Designing a minibinder against a thioredoxin-like fold protein

A lone tyrosine stood among aliphatic side chains and two arginines at the binding site of the target, a thioredoxin-like fold domain-containing protein from unclassified Alphaproteobacteria. All structures and binding outcomes here were computed, and none was measured.

Target sequence: MSKVAWLFVFWVGVLAAMPPTDAARDLQTSAAPGPSLQLIVLEVDGCIYCDVFRRRLLAAYQSSKQGKRAPIRFVNINDPALGDLGLTQPVGIVPTFIMLENNQEIGRIPGLMGHQDFFRAIDYMLIGH

Starting binder, 63 residues: MYIKISKEDYEKVKDYIEVEVDENGNYYVDLAELIEKSKKLSPEERKEYDKLRERIIDKFFNQ

Predicted structure:
Amino acid sequence: MSKVAWLFVFWVGVLAAMPPTDAARDLQTSAAPGPSLQLIVLEVDGCIYCDVFRRRLLAAYQSSKQGKRAPIRFVNINDPALGDLGLTQPVGIVPTFIMLENNQEIGRIPGLMGHQDFFRAIDYMLIGH
Amino acid sequence: MYIKISKEDYEKVKDYIEVEVDENGNYYVDLAELIEKSKKLSPEERKEYDKLRERIIDKFFNQ
């Protein structure tokens, strides 16, 4: 009769969430994966067409291959942080969709579009990226 | 912005908002006006109008 050794190590507590430390000064976070793509949506409060986009296209984009490659972020056009983005020209209308690669603009879609035209424009901006 | 609508939707929406017709017989509505009209309607009218509005918007986004 072989006996079963009771090797139970109840390891609870796997550790742990690493404490955030000043070791982040080692710039390990700068070893990010390849090009960082991001879709910025410029909006204002009370923007009717921005609301239409949120209700009709946002979920489709977020679940798409394009949306997983280039996560979407909404930025108010009056946000001071807008100046930290690598935009190539002023924004004249809202919504405006701006594709960023490593925080630099590679293309934009000025204004609201239907589903097929929107995704075609996204794909065009991503050619060679 | 103006969006193109079908003749069927034109026949239903023309009593609520102004519809533009081009020289080729295509029908267009201003999307902002289409959305904002709901606020100006009685509760009874709004119920039917909002269904029409959403159908028009859905067709625009699904083309």
């Amino acid at each position: 009769m072989s006996k079963v050794a009771w090797l139970f190590v109840f390891w609870v507590g796997v550790l742990a969430a690493m404490p955030p430390t000043d070791a982040a000064r080692d710039l390990q976070t700068s070893a990010a994966p390849g090009p960082s793509l991001q879709l910025i949506v410029l909006e204002v409060d009370g923007c009717i067409y921005c609301d239409v986009f949120r209700r009709r296209l946002l979920a489709a984009y977020q679940s798409s291959k394009q949306g997983k490659r280039a996560p979407i972020r909404f930025v108010n056009i009056n946000d001071p942080a807008l100046g930290d983005l690598g935009l190539t020209q002023p924004v004249g209308i809202v919504p405006t969709f701006i594709m960023l690669e490593n925080n630099q603009e590679i293309g934009r879609i000025p204004g609201l579009m239907g589903h097929q035209d929107f995704f075609r424009a996204i794909d065009y901006m991503l050619i060679g990226h | 912005m103006y969006i193109k609508i079908s003749k069927e939707d034109y026949e239903k929406v023309k009593d609520y908002i102004e519809v533009e017709v081009d020289e080729n017989g295509n029908y267009y509505v201003d999307l902002a006006e289409l959305i904002e009209k709901s606020k100006k309607l009685s509760p009874e009218e709004r119920k039917e109008y909002d269904k029409l509005r959403e159908r028009i918007i859905d067709k625009f986004f699904n083309q």

Initially, binder residues Met1, Leu31 and Ala32 surrounded target Tyr49, while Ile35 and Glu36 met target Ile48. The binder's third helix faced target Arg55 and Arg56 and set Phe61 against a largely hydrophobic patch. Each variant was a mutant of the best design so far, the incumbent, and was compared with it. Mutations always refer to the binder.

(1) Per the model, p.Asp30Leu probably left recognition of the target intact. Aspartate and leucine alike only grazed target Tyr49, suggesting that this strand position contributed little. Binder Leu31 gained contact with target Val52, while Phe61 lost a backbone hydrogen bond to target His115. The starting design remained the incumbent.

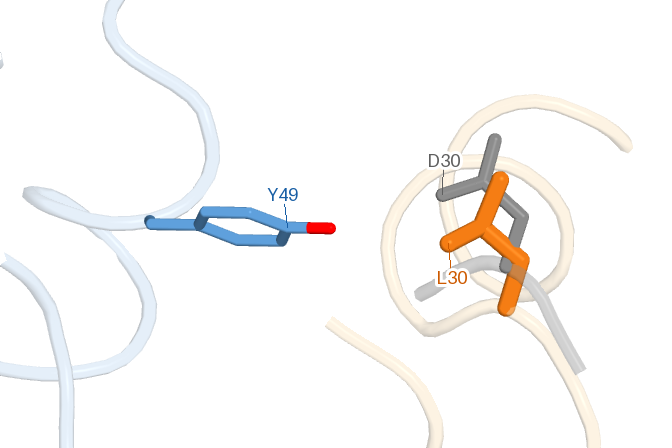
Position 30 in p.Asp30Leu beside target Tyr49, with the old side chain gray, the new one orange and target residues blue. These views use one predicted model apiece and draw its polar contacts as dashes; the text goes by what most predictions agree on, which may be fewer bonds.

(2) The predicted consequence of p.Ala32Ile/p.Asp58Tyr was greatly weakened binding. Ala32 had rested against target Tyr49, and Asp58 had formed a salt bridge with target Arg56. The variant could not be placed reliably and was discarded. Crowding at position 32 or the lost charge pair might have been responsible.

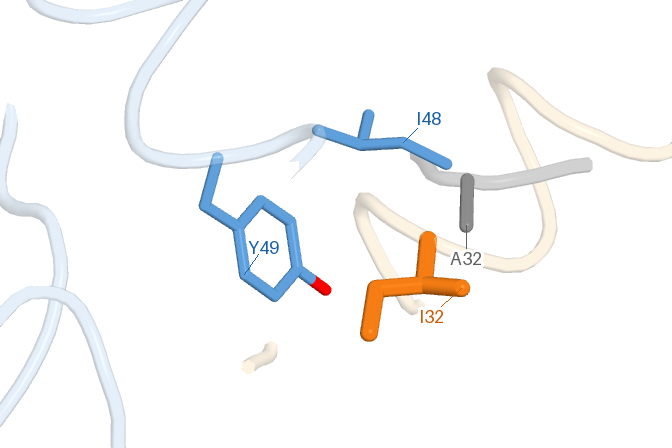
The p.Ala32Ile mutation near target Ile48 and Tyr49.

(3) For p.Glu36Ile, the computed binding verdict was neutral. Both side chains lay against target Ile48, so this second-helix position apparently needed no charge. The incumbent was retained.

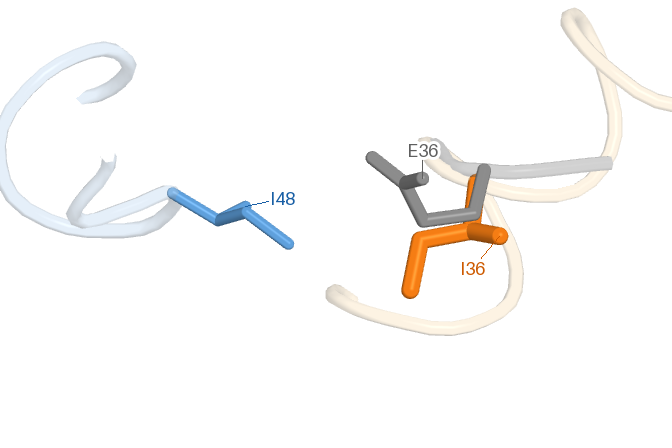
The p.Glu36Ile mutation beside target Ile48.

(4) Per the model, p.Ile57Glu probably enhanced recognition greatly. Isoleucine, on the third helix, had offered target Arg56 only nonpolar contact. Glutamate kept that contact and added salt bridges to both Arg55 and Arg56, which plausibly explained the gain. Binder Ala32 also reached target Ile48, although Phe60 left target Met113 and binder Arg53 came near the like-charged Arg55. This variant became the incumbent.

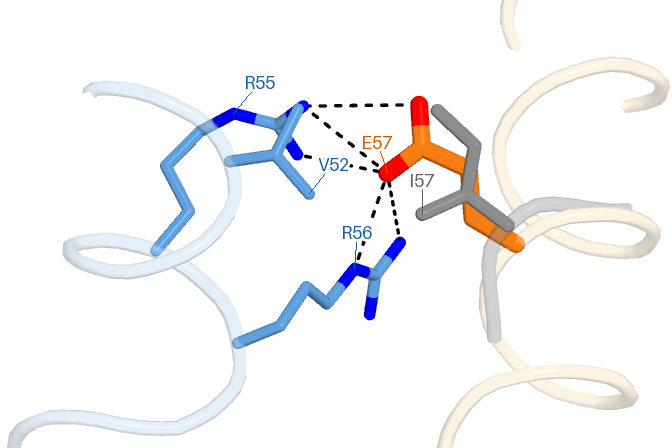
The p.Ile57Glu mutation with target Val52, Arg55 and Arg56.

(5) The expected consequence of p.Arg53Lys/p.Glu57Ile was weakened binding. Lys53 made no lasting contact, removing a possible repulsion from target Arg55, but the restored isoleucine gave up both salt bridges. A backbone hydrogen bond between binder Gln63 and target Gln116 also disappeared. The bridges probably mattered more than the repulsion, and Glu57 stayed.

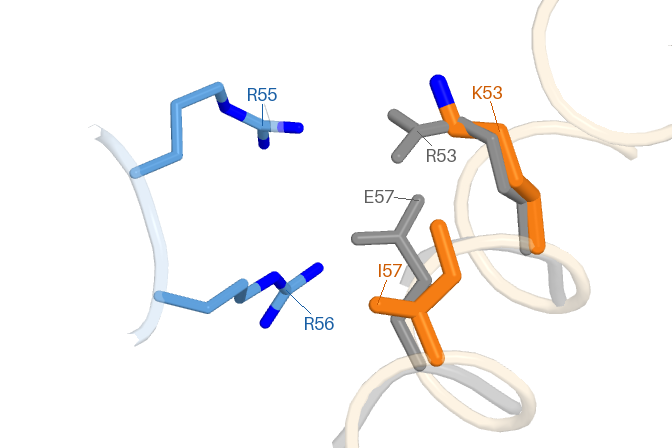
The p.Glu57Ile and p.Arg53Lys mutations opposite target Arg55 and Arg56.

(6) For p.Glu36Leu/p.Glu54Asp, the predicted verdict was neutral. Leucine preserved the contact with target Ile48. Glu54 had only brushed target Arg56 in the incumbent, whereas the shorter aspartate formed a salt bridge and a backbone hydrogen bond with it. Losing the Ala32 contact with target Ile48 and the Gln63 hydrogen bond may have offset this. The incumbent stood.

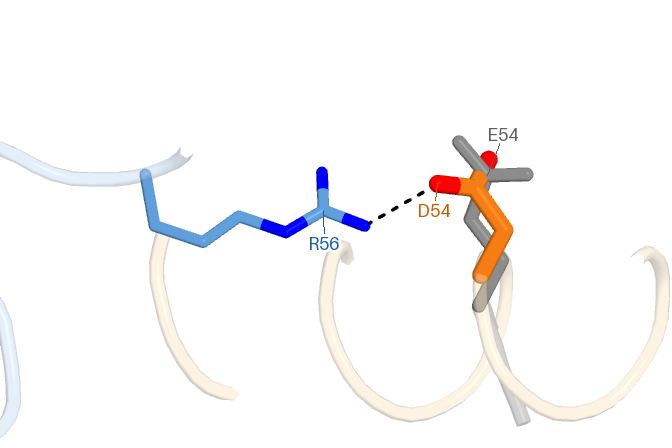
The p.Glu54Asp mutation beside target Arg56.

(7) According to the model, p.Leu31Val probably impaired recognition severely. Valine still touched target Tyr49, and only the Gln63 hydrogen bond was lost, so the contacts hardly explained the size of the effect. A shorter, beta-branched residue may have filled the space poorly or unsettled the second helix. Leu31 was kept.

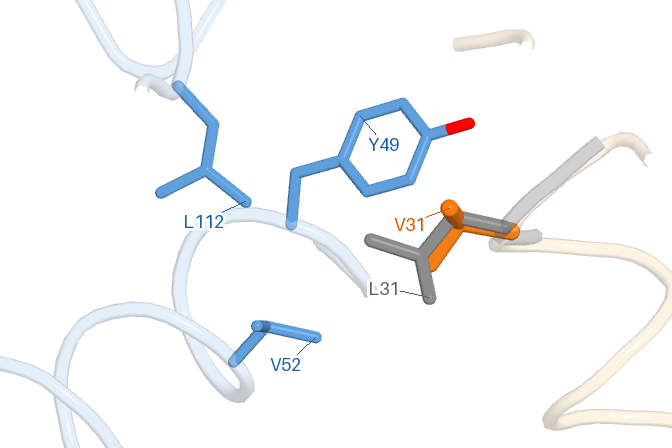
The p.Leu31Val mutation with target Tyr49, Val52 and Leu112.

(8) The computed consequence of p.Glu36Ala/p.Glu57Val was much weaker binding. No credible complex emerged, and the variant was dropped. Alanine offered less reach toward target Ile48, and valine could not form salt bridges with the arginines, but the two effects could not be separated.

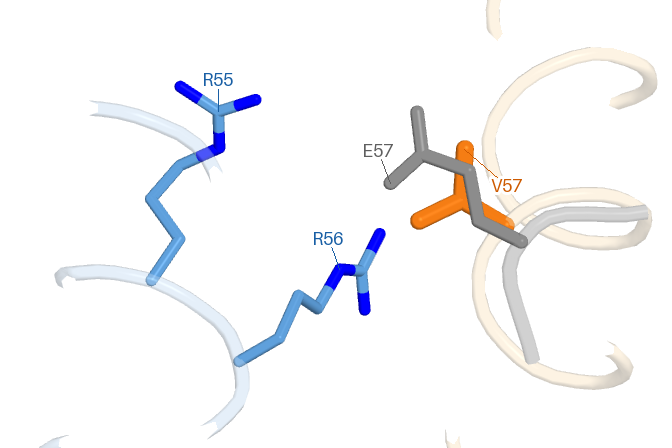
The p.Glu57Val mutation near target Arg55 and Arg56.

(9) For p.Ile35Phe/p.Asp58Trp, the modelled verdict was strongly unfavorable. Bulky rings replaced an isoleucine lying against target Ile48 and an aspartate paired with target Arg56. Either might have been hard to accommodate, but the binding geometry was too uncertain to tell. Neither was adopted.

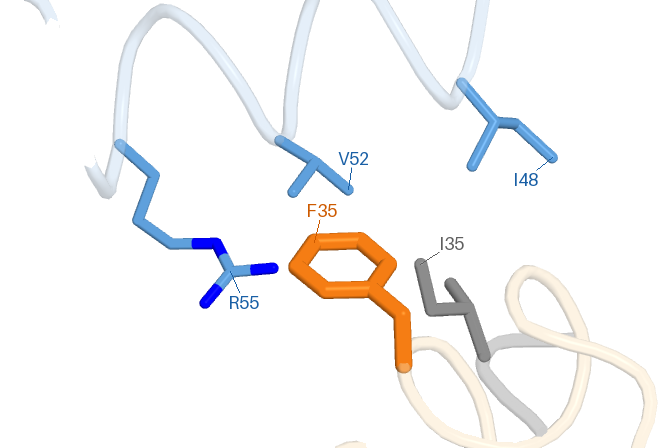
The p.Ile35Phe mutation with target Ile48, Val52 and Arg55.

(10) Per the model, p.Glu36Asp/p.Glu57Ala probably impaired recognition greatly. Aspartate brought less hydrocarbon to the position facing target Ile48, while alanine lacked both the charge and the length that had engaged the arginines. The variant found no dependable placement and was set aside.

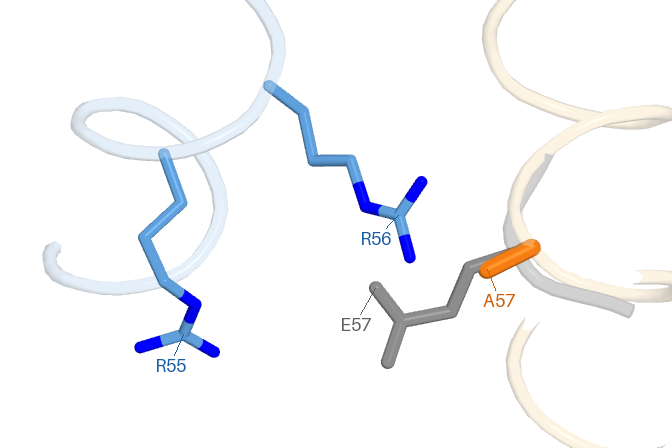
The p.Glu57Ala mutation near target Arg55 and Arg56.

(11) The predicted consequence of p.Glu57Val/p.Gln63Asn was sharply weakened binding, again without a trustworthy complex. Gln63 had bonded to target Gln116 through its backbone, which asparagine could in principle also do. Suspicion therefore fell on the loss of Glu57, common to several setbacks, although this pair did not isolate it. The incumbent was unchanged.

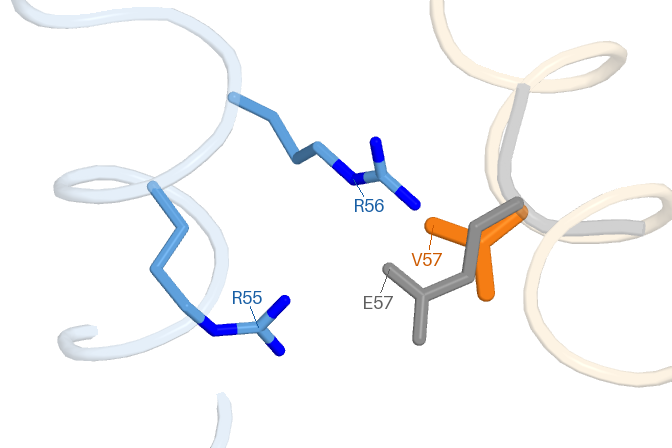
The p.Glu57Val mutation facing target Arg55 and Arg56.

(12) For p.Met1Lys, the expected binding verdict was unfavorable. Lysine retained methionine's contacts with target Tyr49 and Leu112, including the backbone hydrogen bond to Tyr49, and added a hydrogen bond to the Leu112 backbone. However, binder Glu57 no longer nestled against target Arg56. Placing a charge in hydrophobic surroundings may have cost more than the new bond repaid, and Met1 stayed.

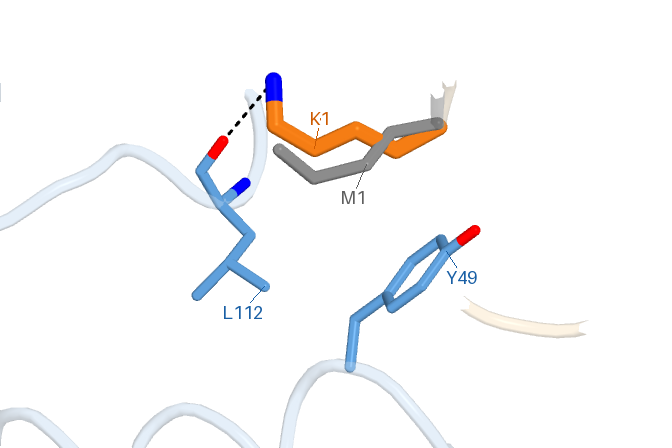
The p.Met1Lys mutation with target Tyr49 and Leu112.

(13) In the model, p.Ala32Leu/p.Glu36Gly probably impaired recognition. Leucine still touched target Ile48 and Tyr49 but lacked alanine's backbone hydrogen bond to Tyr49, and binder Asp30 lost its own bond to that residue. Glycine abandoned Ile48 and may have loosened the helix. Either mutation could have been responsible, and neither was kept.

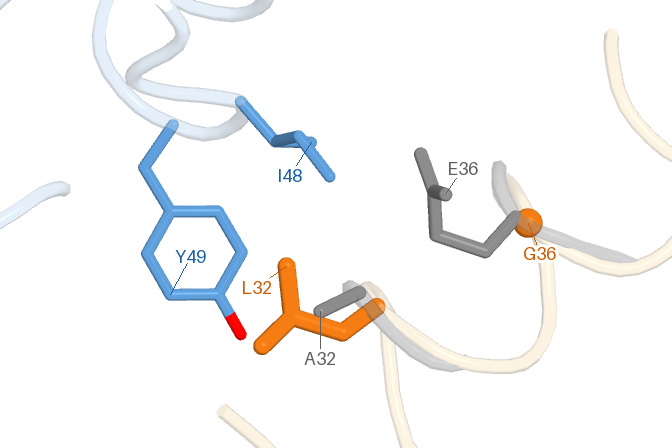
The p.Ala32Leu and p.Glu36Gly mutations beside target Ile48 and Tyr49.

(14) The modelled consequence of p.Leu31Ala was greatly weakened binding. With the leucine beside target Tyr49 cut back to a methyl group, no convincing complex formed. Alanine favors helices, so this result and the valine result together pointed to lost hydrophobic bulk as the likelier cause. Leu31 remained.

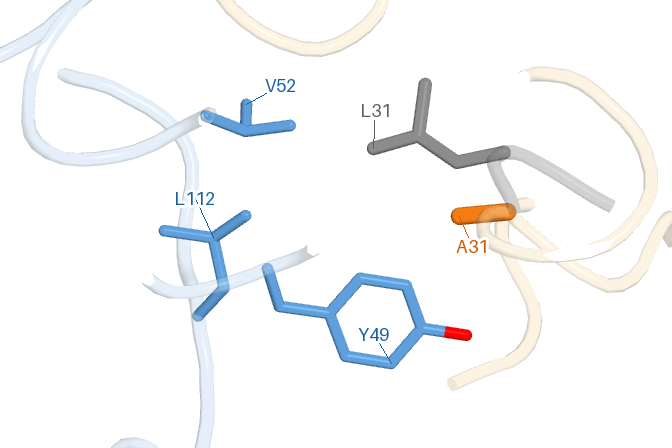
The p.Leu31Ala mutation with target Tyr49, Val52 and Leu112.

(15) For p.Glu54Asp/p.Asp58Phe, the predicted verdict was favorable. Asp54 again turned a marginal contact with target Arg56 into a salt bridge and a backbone hydrogen bond, while Phe58 surrendered its predecessor's bridge and merely skimmed that arginine. The Asp30 and Gln63 hydrogen bonds and the Ala32 contact with target Ile48 were lost. Asp54 may have made the charge at position 58 dispensable, but the contacts did not fully explain the gain. Both mutations entered the incumbent.

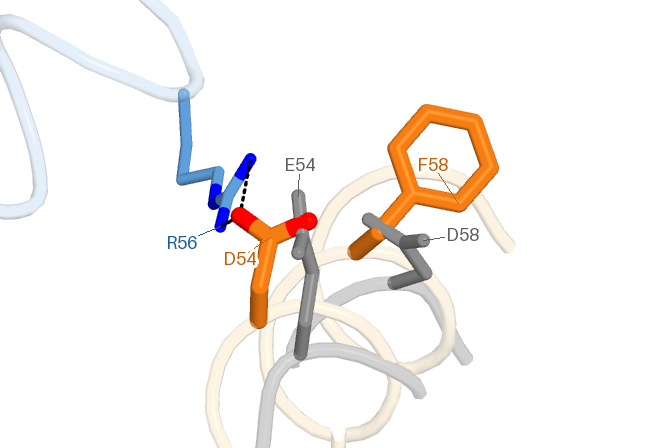
The p.Glu54Asp and p.Asp58Phe mutations beside target Arg56.

(16) Per the model, p.Glu36Leu/p.Asn62Ser probably enhanced recognition. Leucine took over from glutamate against target Ile48, a reasonable hydrophobic match, while neither residue at position 62 held a target contact. Because Leu36 had earlier appeared in a neutral variant, it could not be given sole credit. Both mutations were carried forward.

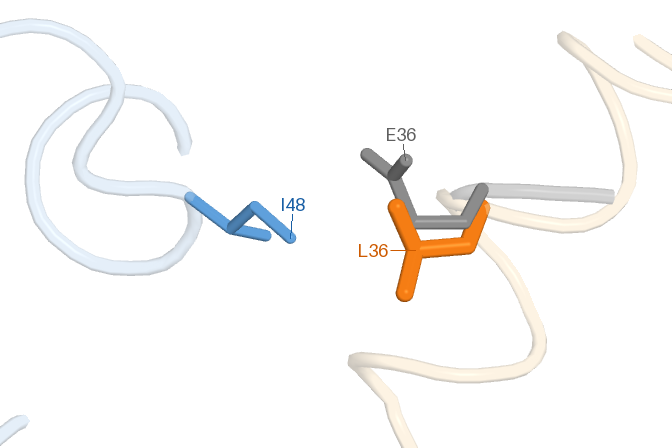
The p.Glu36Leu mutation beside target Ile48.

(17) The computed consequence of p.Ala32Pro/p.Phe58Met was weakened binding. Proline stayed against target Tyr49 but lost the backbone hydrogen bond, consistent with its lack of an amide hydrogen. Methionine, like phenylalanine, scarcely reached target Arg56, and binder Phe60 lost contact with target Gly114. Proline seemed the likelier cause, though it was not tested alone. The incumbent was kept.

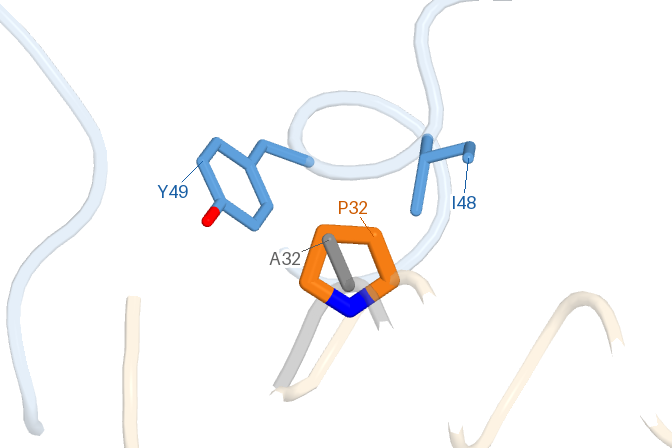
The p.Ala32Pro mutation near target Ile48 and Tyr49.

The best design overall was variant 16, carrying p.Glu36Leu/p.Glu54Asp/p.Ile57Glu/p.Asp58Phe/p.Asn62Ser. Its interface was modelled with confidence, and its predicted binding far surpassed that of the starting design.

Final sequence: MYIKISKEDYEKVKDYIEVEVDENGNYYVDLAELILKSKKLSPEERKEYDKLRDRIEFKFFSQ

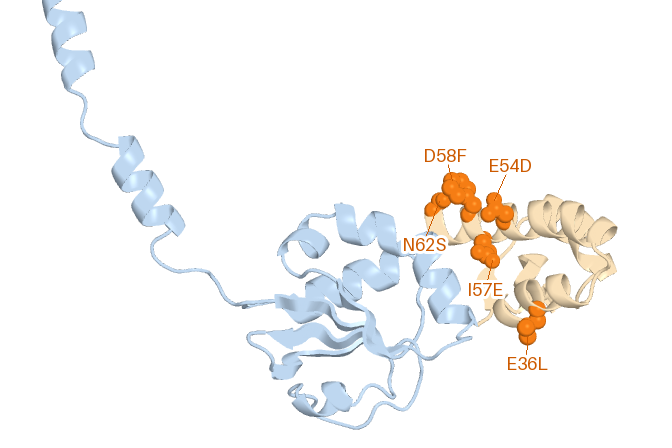
The final complex, with the target pale blue, the binder pale orange and side chains differing from the start as orange spheres.

The predictions favored acidic side chains opposite target Arg55 and Arg56, above all binder Glu57, which bridged both, supported by Asp54. Position 58 could then do without a charge. Around target Tyr49, they favored an uncharged Met1, a full-sized Leu31 and a small Ala32 with its backbone free to hydrogen bond. Target Ile48 was well matched by aliphatic Ile35 and Leu36. Binder Phe61, never varied, covered target Val52, Arg56, Leu57, Leu112 and Gly114.

The predictions argued against shrinking Leu31, placing lysine at position 1 or giving up Glu57. Larger residues or proline at position 32, phenylalanine at 35 and short side chains at 36 also warranted caution, although each appeared only alongside another mutation.